The binder covered a surface of strands and adjoining loops on the DUF7352 domain-containing protein from Bacteroidales bacterium, a patch rich in lysines and exposed backbone.

Target: MKKIYKYTLQIEDKQTLKLPEGSKILSVAEQNNSIVLYALVNTATENVEHVSILIHGTGHPADDVEDYTFLGTVKLYGGDLMFHVFYKKI

Starting antibody Fv: VH: QVQLQQSGAELVRPGTSVKVSCKASGYDFTRYLMQWIKQRPGQGLEWIGVINPKSGNTDYNANFKGKATLTADKSSSIVYMQLSSLTSDDSAVYFCARTGKRDFEALDYWGQGTTLTVSS VL: DVVMTQTPLSLPVSLGDQASISCSSSQSLLYIDGDNYLHWYLQKPGQSPKLLIYKASNRASGVPDRFSGSGSGTYFTLKISRVEAEDLGVYFCSQSLNLDQTFGGGTKLEIK

Modelled complex:
């Protein structure tokens, strides 16, 4: 059975998300001044896959994103902080 | 039986490049991540990076970006690590190691190690 | 950056002794799936490391039951109930909470 799960990301330049094998990354959004990632996951597998996540603010260095897929831009509380989220399945 | 066979010891001069190989056998090469670990005496074990042999996708320790390049040849079941612009700090033993699926992130099988000596 | 601290650095023992090795982390290794992503390896002289314990407490295939791991969060322990000669070498803990793995500095188990 497949379900859409929410994963709260750390506000860090780089992190790894462990997802069920065969997951599809859907979107990012703001929730409670956090960045959340939504994925379509297969709940029947115990195998995992790894997703490298990059988060960069507007105007900050981003040379490391060239082999990543852009996922979305999230505006955090107050609208003054814009974060651009990228992922790469490893 | 799972086996990771690494290429032999290397003696090289500073400023050159070297390419170390890791040949996998006894399992489905494309279904497991391969990682590389550096070991210098007195500095312990240091993660270099990881490659998914199916996709060729990689991730690197920031300290090794620009230093190490991982590639995989699916047809021969070999992972390569190239180290560039060698200095004496690159002298170490280098291991390839497989990420276990059932062991969830543990390095369940290791190659025998490749000793690299960079001397002037 | 997750820092792993191992104690002791050297652990002299007699054969048959119980041995205990500690590993701490600068942040919790408990992931949202309920597992602690902490592993133990043994490296014998002249050999590559070999997996002993994965996810804090699970013995890898072929590892004798005299090895046991415990702990959660930021503090973990490896115990050897009766040390044998084949157990001598350097023990490493590692974390794999992220793929950017980090290792403890090692504990050398050696004969008094």
């Amino acid at each position: 059975m497949k379900k859409i799960y929410k994963y709260t990301l750390q506000i860090e330049d780089k992190q790894t998300l462990k997802l069920p094998e065969g997951s599809k990354i859907l979107s990012v959004a703001e929730q409670n001044n956090s960045i959340v990632l939504y994925a379509l996951v297969n709940t029947a597998t115990e195998n995992v896959e790894h997703v490298s996540i990059l988060i960069h603010g507007t105007g900050h260095p981003a040379d490391d994103v060239e082999d990543y897929t852009f996922l979305g831009t999230v505006k955090l509380y107050g609208g003054d902080l814009m974060f651009h989220v990228f992922y790469k399945k490893i | 039986q799972v086996q990771l066979q690494q290429s032999g010891a290397e003696l090289v001069r500073p400023g050159t490049s070297v390419k170390v190989s890791c040949k996998a056998s006894g399992y489905d090469f494309t279904r497991y991540l391969m990682q590389w670990i550096k070991q210098r005496p007195g500095q312990g074990l240091e993660w270099i990076g990881v490659i998914n042999p199916k996709s060729g996708n990689t991730d690197y320790n920031a300290n090794f970006k620009g230093k190490a390049t991982l590639t995989a040849d699916k047809s021969s079941s070999i992972v390569y690590m190239q180290l560039s612009s060698l200095t004496s700090d690159d002298s170490a033993v280098y291991f390839c190691a497989r990420t276990g699926k059932r062991d969830f992130e543990a390095l369940d099988y290791w190659g025998q190690g490749t000793t690299l000596t960079v001397s002037s | 950056d997750v820092v792993m601290t191992q104690t002791p650095l050297s652990l002299p023992v007699s054969l048959g002794d119980q041995a205990s090795i500690s590993c701490s982390s600068s942040q919790s290794l408990l992931y949202i799936d309920g597992d602690n992503y902490l592993h133990w390896y043994l490296q014998k002289p002249g050999q590559s490391p070999k997996l002993l314990i994965y996810k804090a407490s699970n013995r890898a295939s072929g590892v004798p039951d005299r090895f046991s791991g415990s702990g959660s969060g930021t503090y973990f322990t490896l115990k050897i109930s009766r040390v044998e000669a084949e157990d001598l070498g350097v023990y490493f803990c590692s974390q794999s909470l992220n793929l950017d793995q980090t290792f403890g500095g090692g504990t050398k188990l050696e004969i008094k």

Every effect on binding described here came from scoring a computed structure, with no experiment behind it. H: and L: mark the binder's heavy and light chains, each numbered sequentially, and unprefixed residues belong to the target.

Initially, CDR-H1 and CDR-H2 lay against the target's terminal I90, CDR-H3 reached E21, K18 and H50, and the light chain gathered around T16 and K18. Each candidate was built from, and compared with, the best design so far, the incumbent.

## Candidate 1

The binder bearing H:N52I/H:E105G was predicted to underperform the incumbent badly. In CDR-H2, H:N52 had hydrogen-bonded to the I90 backbone, while H:E105 in CDR-H3 had formed a salt bridge with K18 and a hydrogen bond with H50. Neither new side chain could supply such bonds, which may explain why the model found no reliable placement.

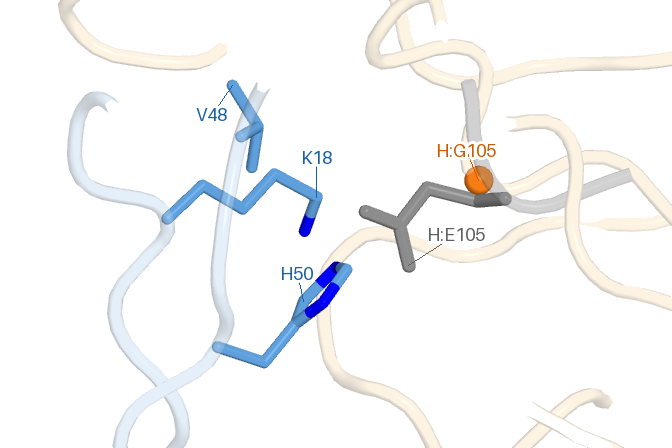
H:E105G near K18, V48 and H50, with the old side chain gray, the new orange and target residues blue. In every panel, a dashed line is a polar contact in that particular model; only those that persist from model to model count as bonds in the text.

## Candidate 2

H:E105D/L:N98E left predicted affinity about where it was. The shorter aspartate kept the bonds to K18 and H50. In CDR-L3, L:E98 retained the hydrogen bond to the T16 backbone and added another to that residue, but approached the similarly charged E12, perhaps offsetting the gain. The pair was not kept.

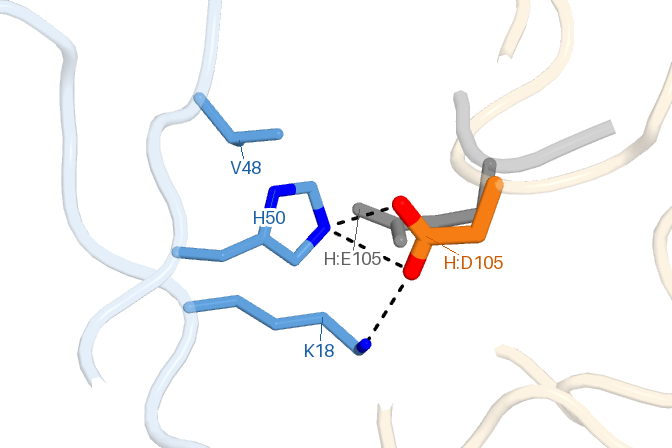
H:E105D beside K18, V48 and H50.

## Candidate 3

For H:N57W/L:S96D, modelled binding worsened. Tryptophan in CDR-H2 still rested against I90 but lacked the asparagine's hydrogen bond to the K89 backbone, and neighboring H:T58 lost its bond to K88. L:D96 in CDR-L3 preserved its backbone bond to K18, so the disturbance in CDR-H2 seemed the likelier cost.

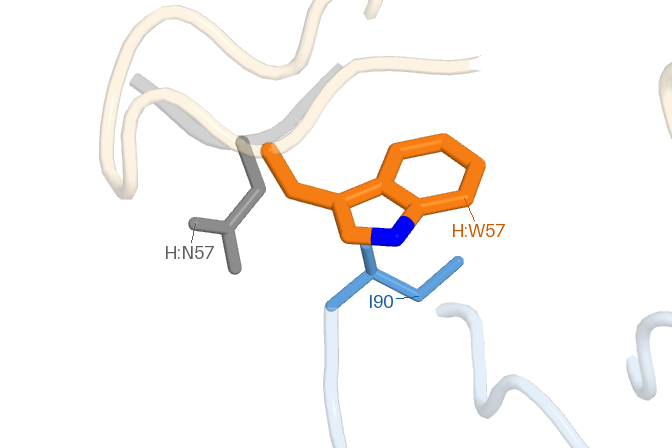
H:N57W near I90, with the old binder laid onto the new pose.

## Candidate 4

The design carrying L:L97D/L:N98F fell far behind the incumbent in predicted binding. These CDR-L3 positions had bonded to K18 and the T16 backbone, respectively. No trustworthy pose emerged, leaving it unclear whether the new charge, the bulky ring or both were responsible.

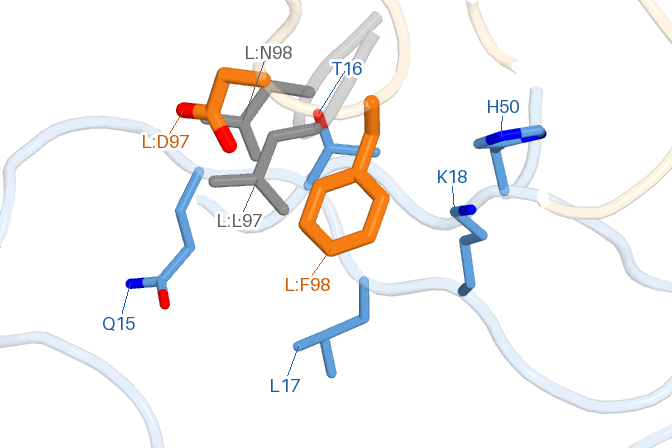
L:L97D/L:N98F with Q15, T16, L17, K18 and H50.

## Candidate 5

H:E105D/L:I32Q raised predicted affinity and became the incumbent. Aspartate again held K18 and H50. In CDR-L1, glutamine exchanged the isoleucine's packing against Y7 for a hydrogen bond to the T8 backbone. Candidate 2 had contained the same aspartate without benefit, hinting that glutamine helped, although neither replacement was tested alone.

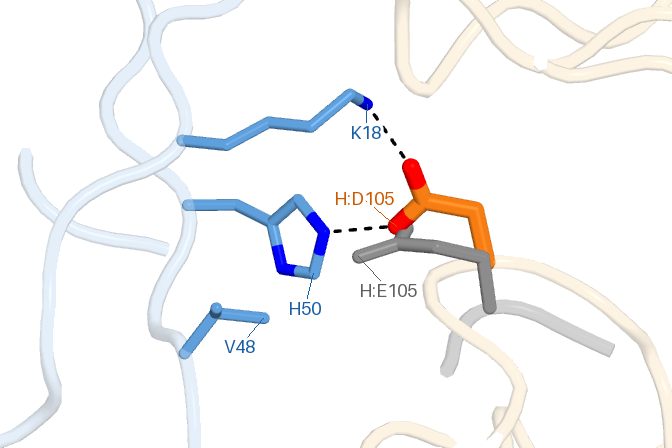
H:E105D with K18, V48 and H50.

## Candidate 6

With H:N52Y/L:L97M, computed binding declined. Tyrosine maintained contact with I90 but gave up the hydrogen bond to its backbone. L:M97 made a backbone bond to K18, which the incumbent's leucine only grazed. The small amide apparently suited the target's chain end better than a ring, though methionine may have shared the blame.

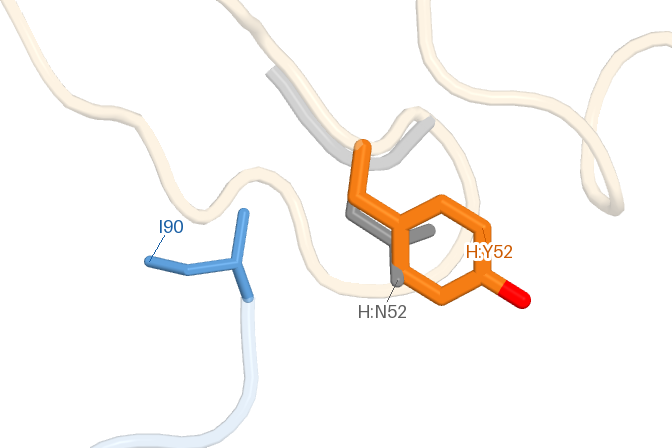
H:N52Y next to I90.

## Candidate 7

The binder bearing H:D59E/H:D105N was predicted to trail the incumbent. The longer acid in CDR-H2 kept the K14 salt bridge, added one with K88, hydrogen-bonded to S52 and Y68, and touched I90. Neutral H:N105 still bonded to H50 but lost the salt bridge with K18. That charge pair may have mattered more than everything gained.

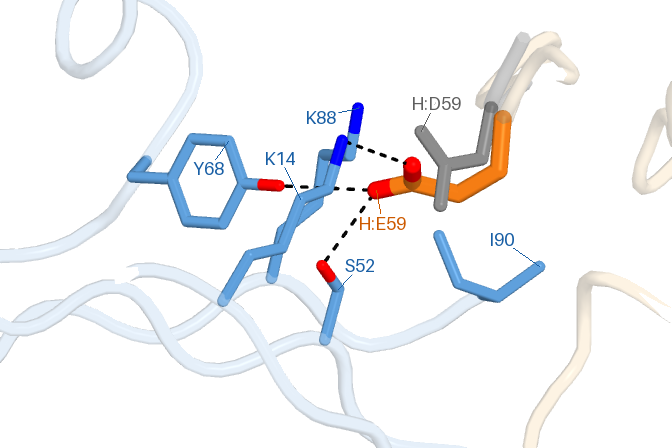
H:D59E among K14, S52, Y68, K88 and I90.

## Candidate 8

H:V50H/L:Y37Q weakened predicted affinity. Histidine in CDR-H2, like valine, only brushed I90. In CDR-L1, glutamine offered K18 a hydrogen bond in place of the tyrosine's packing, while L:S96 lost its bond to K18 and H:T58 its bond to K88. Lysine has a long hydrocarbon stem, which an aromatic ring plausibly supported better.

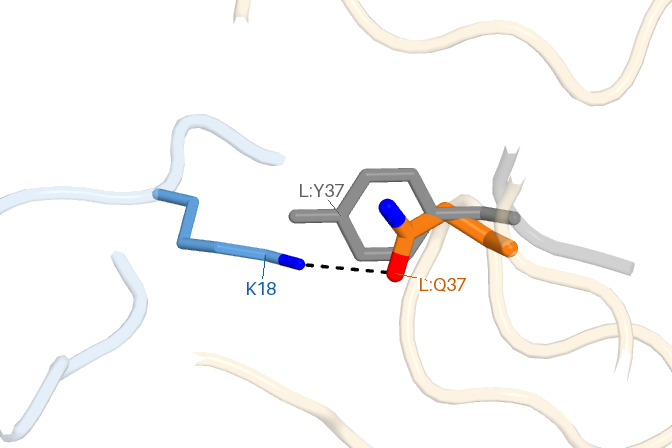
L:Y37Q alongside K18.

## Candidate 9

For L:Y31L/L:N98L, modelled binding deteriorated sharply. L:Y31 in CDR-L1 had both lain against K18 and hydrogen-bonded to its backbone, whereas leucine made no lasting contact. L:L98 touched Q15 but no longer bonded to T16. Removing two polar groups from beside the same strand probably loosened the light chain's hold.

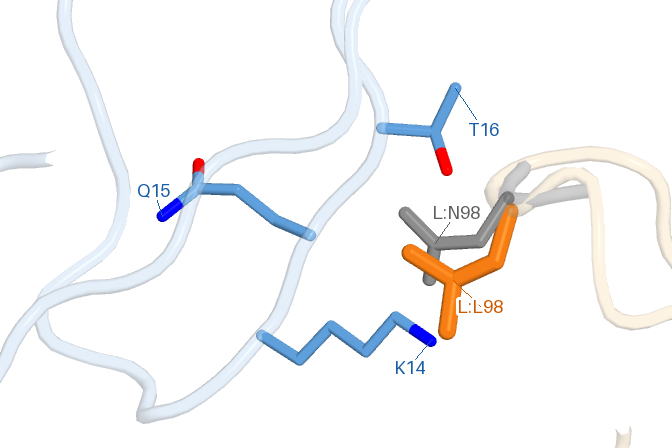
L:N98L near K14, Q15 and T16.

## Candidate 10

The design carrying L:Y31E/L:L99Y ranked below the incumbent in predicted binding. Despite its complementary charge, glutamate made no persistent contact with K18. In CDR-L3, L:Y99 nestled against T16, H50 and I90 as leucine had, but lost the backbone bond to T16. Either loss could have contributed.

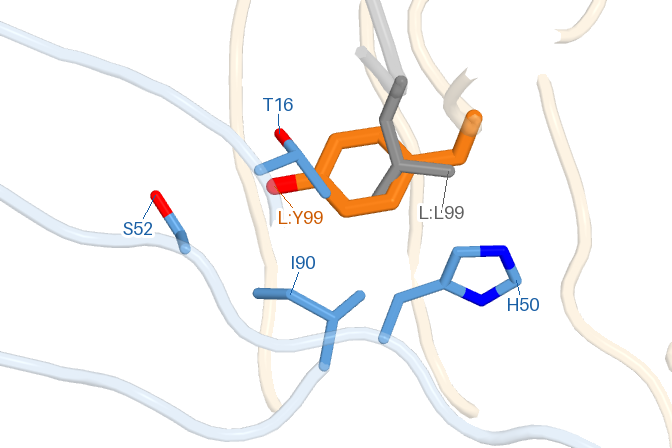
L:L99Y among T16, H50, S52 and I90.

## Candidate 11

L:N98Q/L:Q101L improved predicted affinity, and both CDR-L3 replacements were carried forward. Glutamine kept the hydrogen bond to the T16 backbone, though not the asparagine's packing against Q15 and T16. Position L:101 made no consistent target contact before or after. The contacts did not explain the gain.

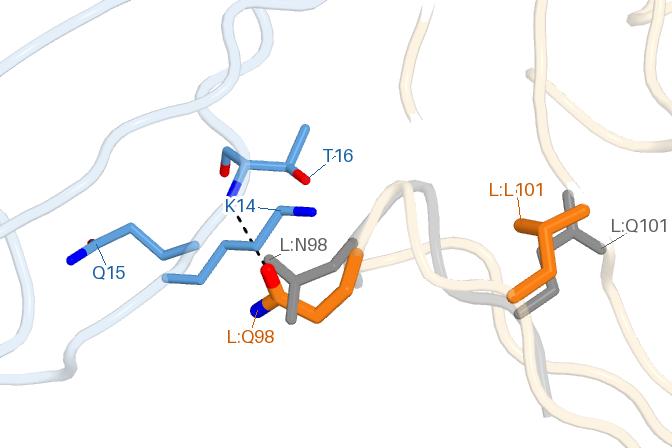
L:N98Q/L:Q101L with K14, Q15 and T16.

## Candidate 12

With H:R102N/H:F104I, computed binding strengthened, making this the new incumbent. In CDR-H3, position H:102 traded a salt bridge with E46 for a backbone hydrogen bond to N47, while neither H:F104 nor H:I104 stayed in touch with the target. L:Q32 gained packing against Y7, and L:L99 against S52, suggesting that the Fv had settled into a closer fit.

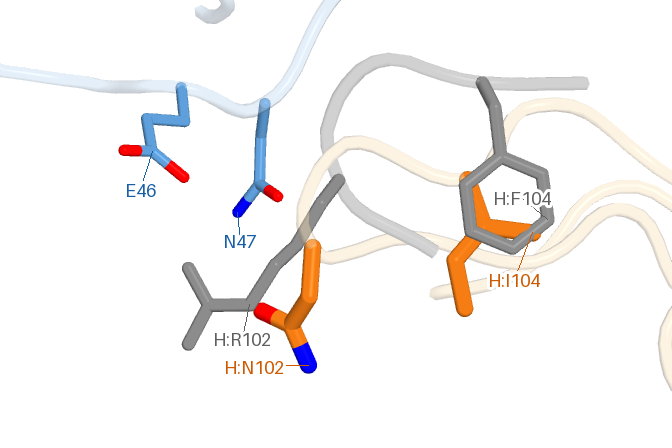
H:R102N/H:F104I with E46 and N47.

## Candidate 13

The binder bearing H:L33W/H:N52F was predicted to perform far worse than the incumbent. H:L33 in CDR-H1 had fitted against H50 and I90. Tryptophan left H50 for E49 and bonded to the I90 backbone, while H:F52 touched I90 as asparagine had. L:Q98 lost a bond to T16, and L:L99 its packing against T16 and H50, as though the two large rings had pried CDR-L3 away.

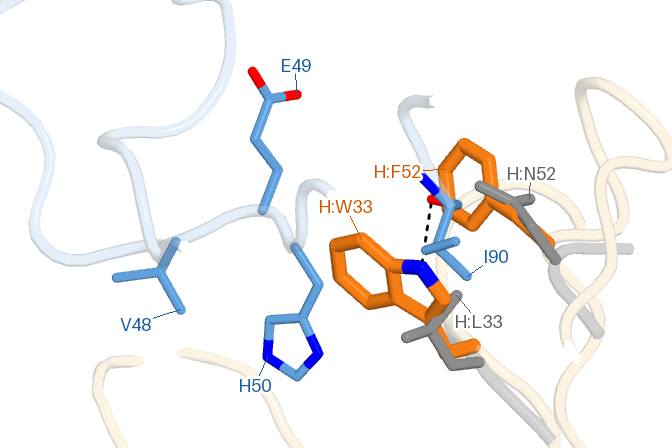
H:L33W/H:N52F near V48, E49, H50 and I90.

## Candidate 14

H:L33I/L:Q98K left predicted affinity essentially unchanged and was not adopted. Isoleucine only skimmed H50 and I90, and lysine exchanged the hydrogen bonds to T16 for a salt bridge with E12. The new charge pair may have balanced the losses, so bonding from L:98 to T16 appeared replaceable.

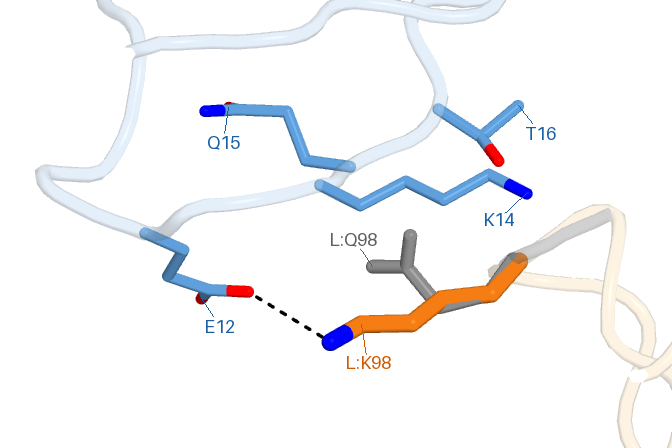
L:Q98K with E12, K14, Q15 and T16.

## Candidate 15

For H:N57G/H:D105Q, modelled binding dropped steeply. Glycine gave up the hydrogen bond to the K89 backbone. Glutamine still bonded to H50 and reached V48, but the salt bridge with K18 was gone. As in candidate 7, keeping the H50 bond seemed insufficient without the negative charge, though the glycine also plausibly hurt.

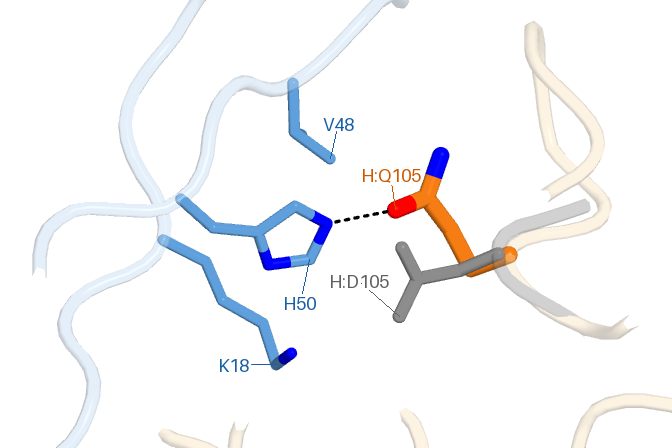
H:D105Q near K18, V48 and H50.

## Candidate 16

The design carrying H:L33Y/L:Y31R lagged far behind the incumbent in predicted binding. H:Y33 kept the packing against H50 and I90 and added hydrogen bonds to both backbones. L:R31 lay against K18 without the backbone bond, placing a positive side chain beside a lysine. L:Q98 again lost a bond to T16, so crowding at H:33 may have compounded an unfavorable charge.

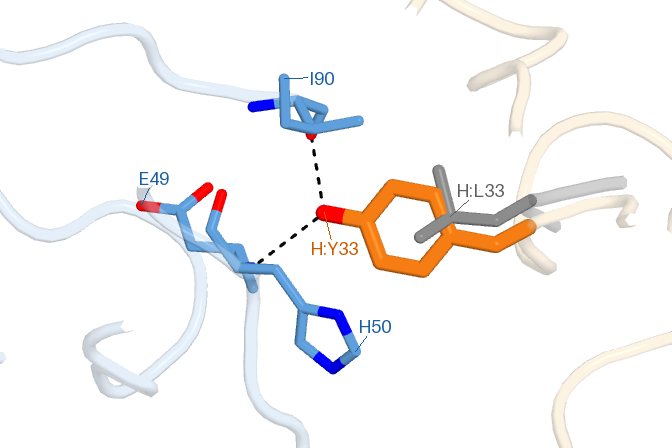
H:L33Y beside E49, H50 and I90.

## Candidate 17

H:N52E/L:Y31D lowered predicted affinity. Glutamate touched I90 as asparagine had, but may have been repelled by the target's terminal carboxylate. Aspartate scarcely reached K18, losing the tyrosine's packing and backbone bond. As in candidate 10, an acid at L:31 formed no salt bridge to compensate.

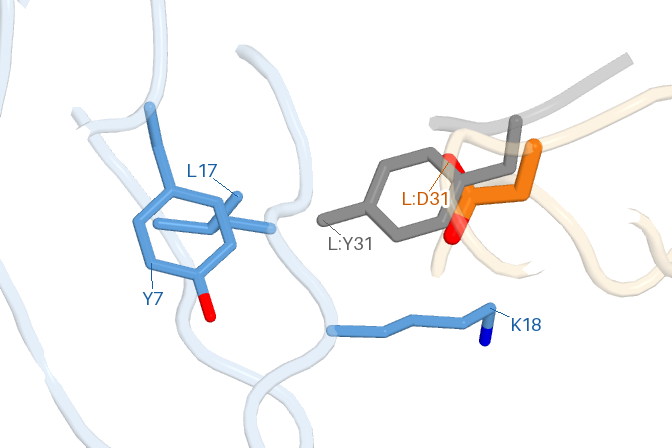
L:Y31D with Y7, L17 and K18.

## What the predictions favored

Candidate 12 was the best design overall, with a confidently modelled interface and far better predicted binding than the start. It carried H:R102N/H:F104I/H:E105D and L:I32Q/L:N98Q/L:Q101L.

Final design: VH: QVQLQQSGAELVRPGTSVKVSCKASGYDFTRYLMQWIKQRPGQGLEWIGVINPKSGNTDYNANFKGKATLTADKSSSIVYMQLSSLTSDDSAVYFCARTGKNDIDALDYWGQGTTLTVSS VL: DVVMTQTPLSLPVSLGDQASISCSSSQSLLYQDGDNYLHWYLQKPGQSPKLLIYKASNRASGVPDRFSGSGSGTYFTLKISRVEAEDLGVYFCSQSLQLDLTFGGGTKLEIK

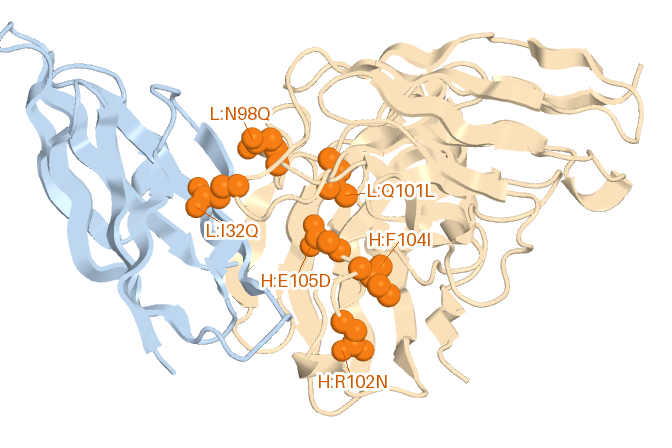
The whole final complex, with the target pale blue, the binder pale orange and side chains differing from the start as orange spheres.

Because replacements came in pairs, preferences at single positions remained inferences. The predictions favored surrounding K18 with an acid at H:105, which also bonded to H50, and tyrosines at L:31 and L:37. Around H50 and I90 they favored leucines at H:33 and L:99, with small amides at H:52 and at H:57, the partner of the K89 backbone. Along T16 they favored backbone bonding from L:99 and a polar side chain at L:98, where glutamine featured in the best design. At the margins, H:D59 paired with K14, H:R31 and H:K101 with E21, L:Q32 met Y7, and H:N102 bonded to N47.

The predictions argued against removing the charge at H:105, replacing L:Y31, putting hydrophobic side chains at L:98, or crowding I90 with aromatic rings, even when those rings brought additional hydrogen bonds.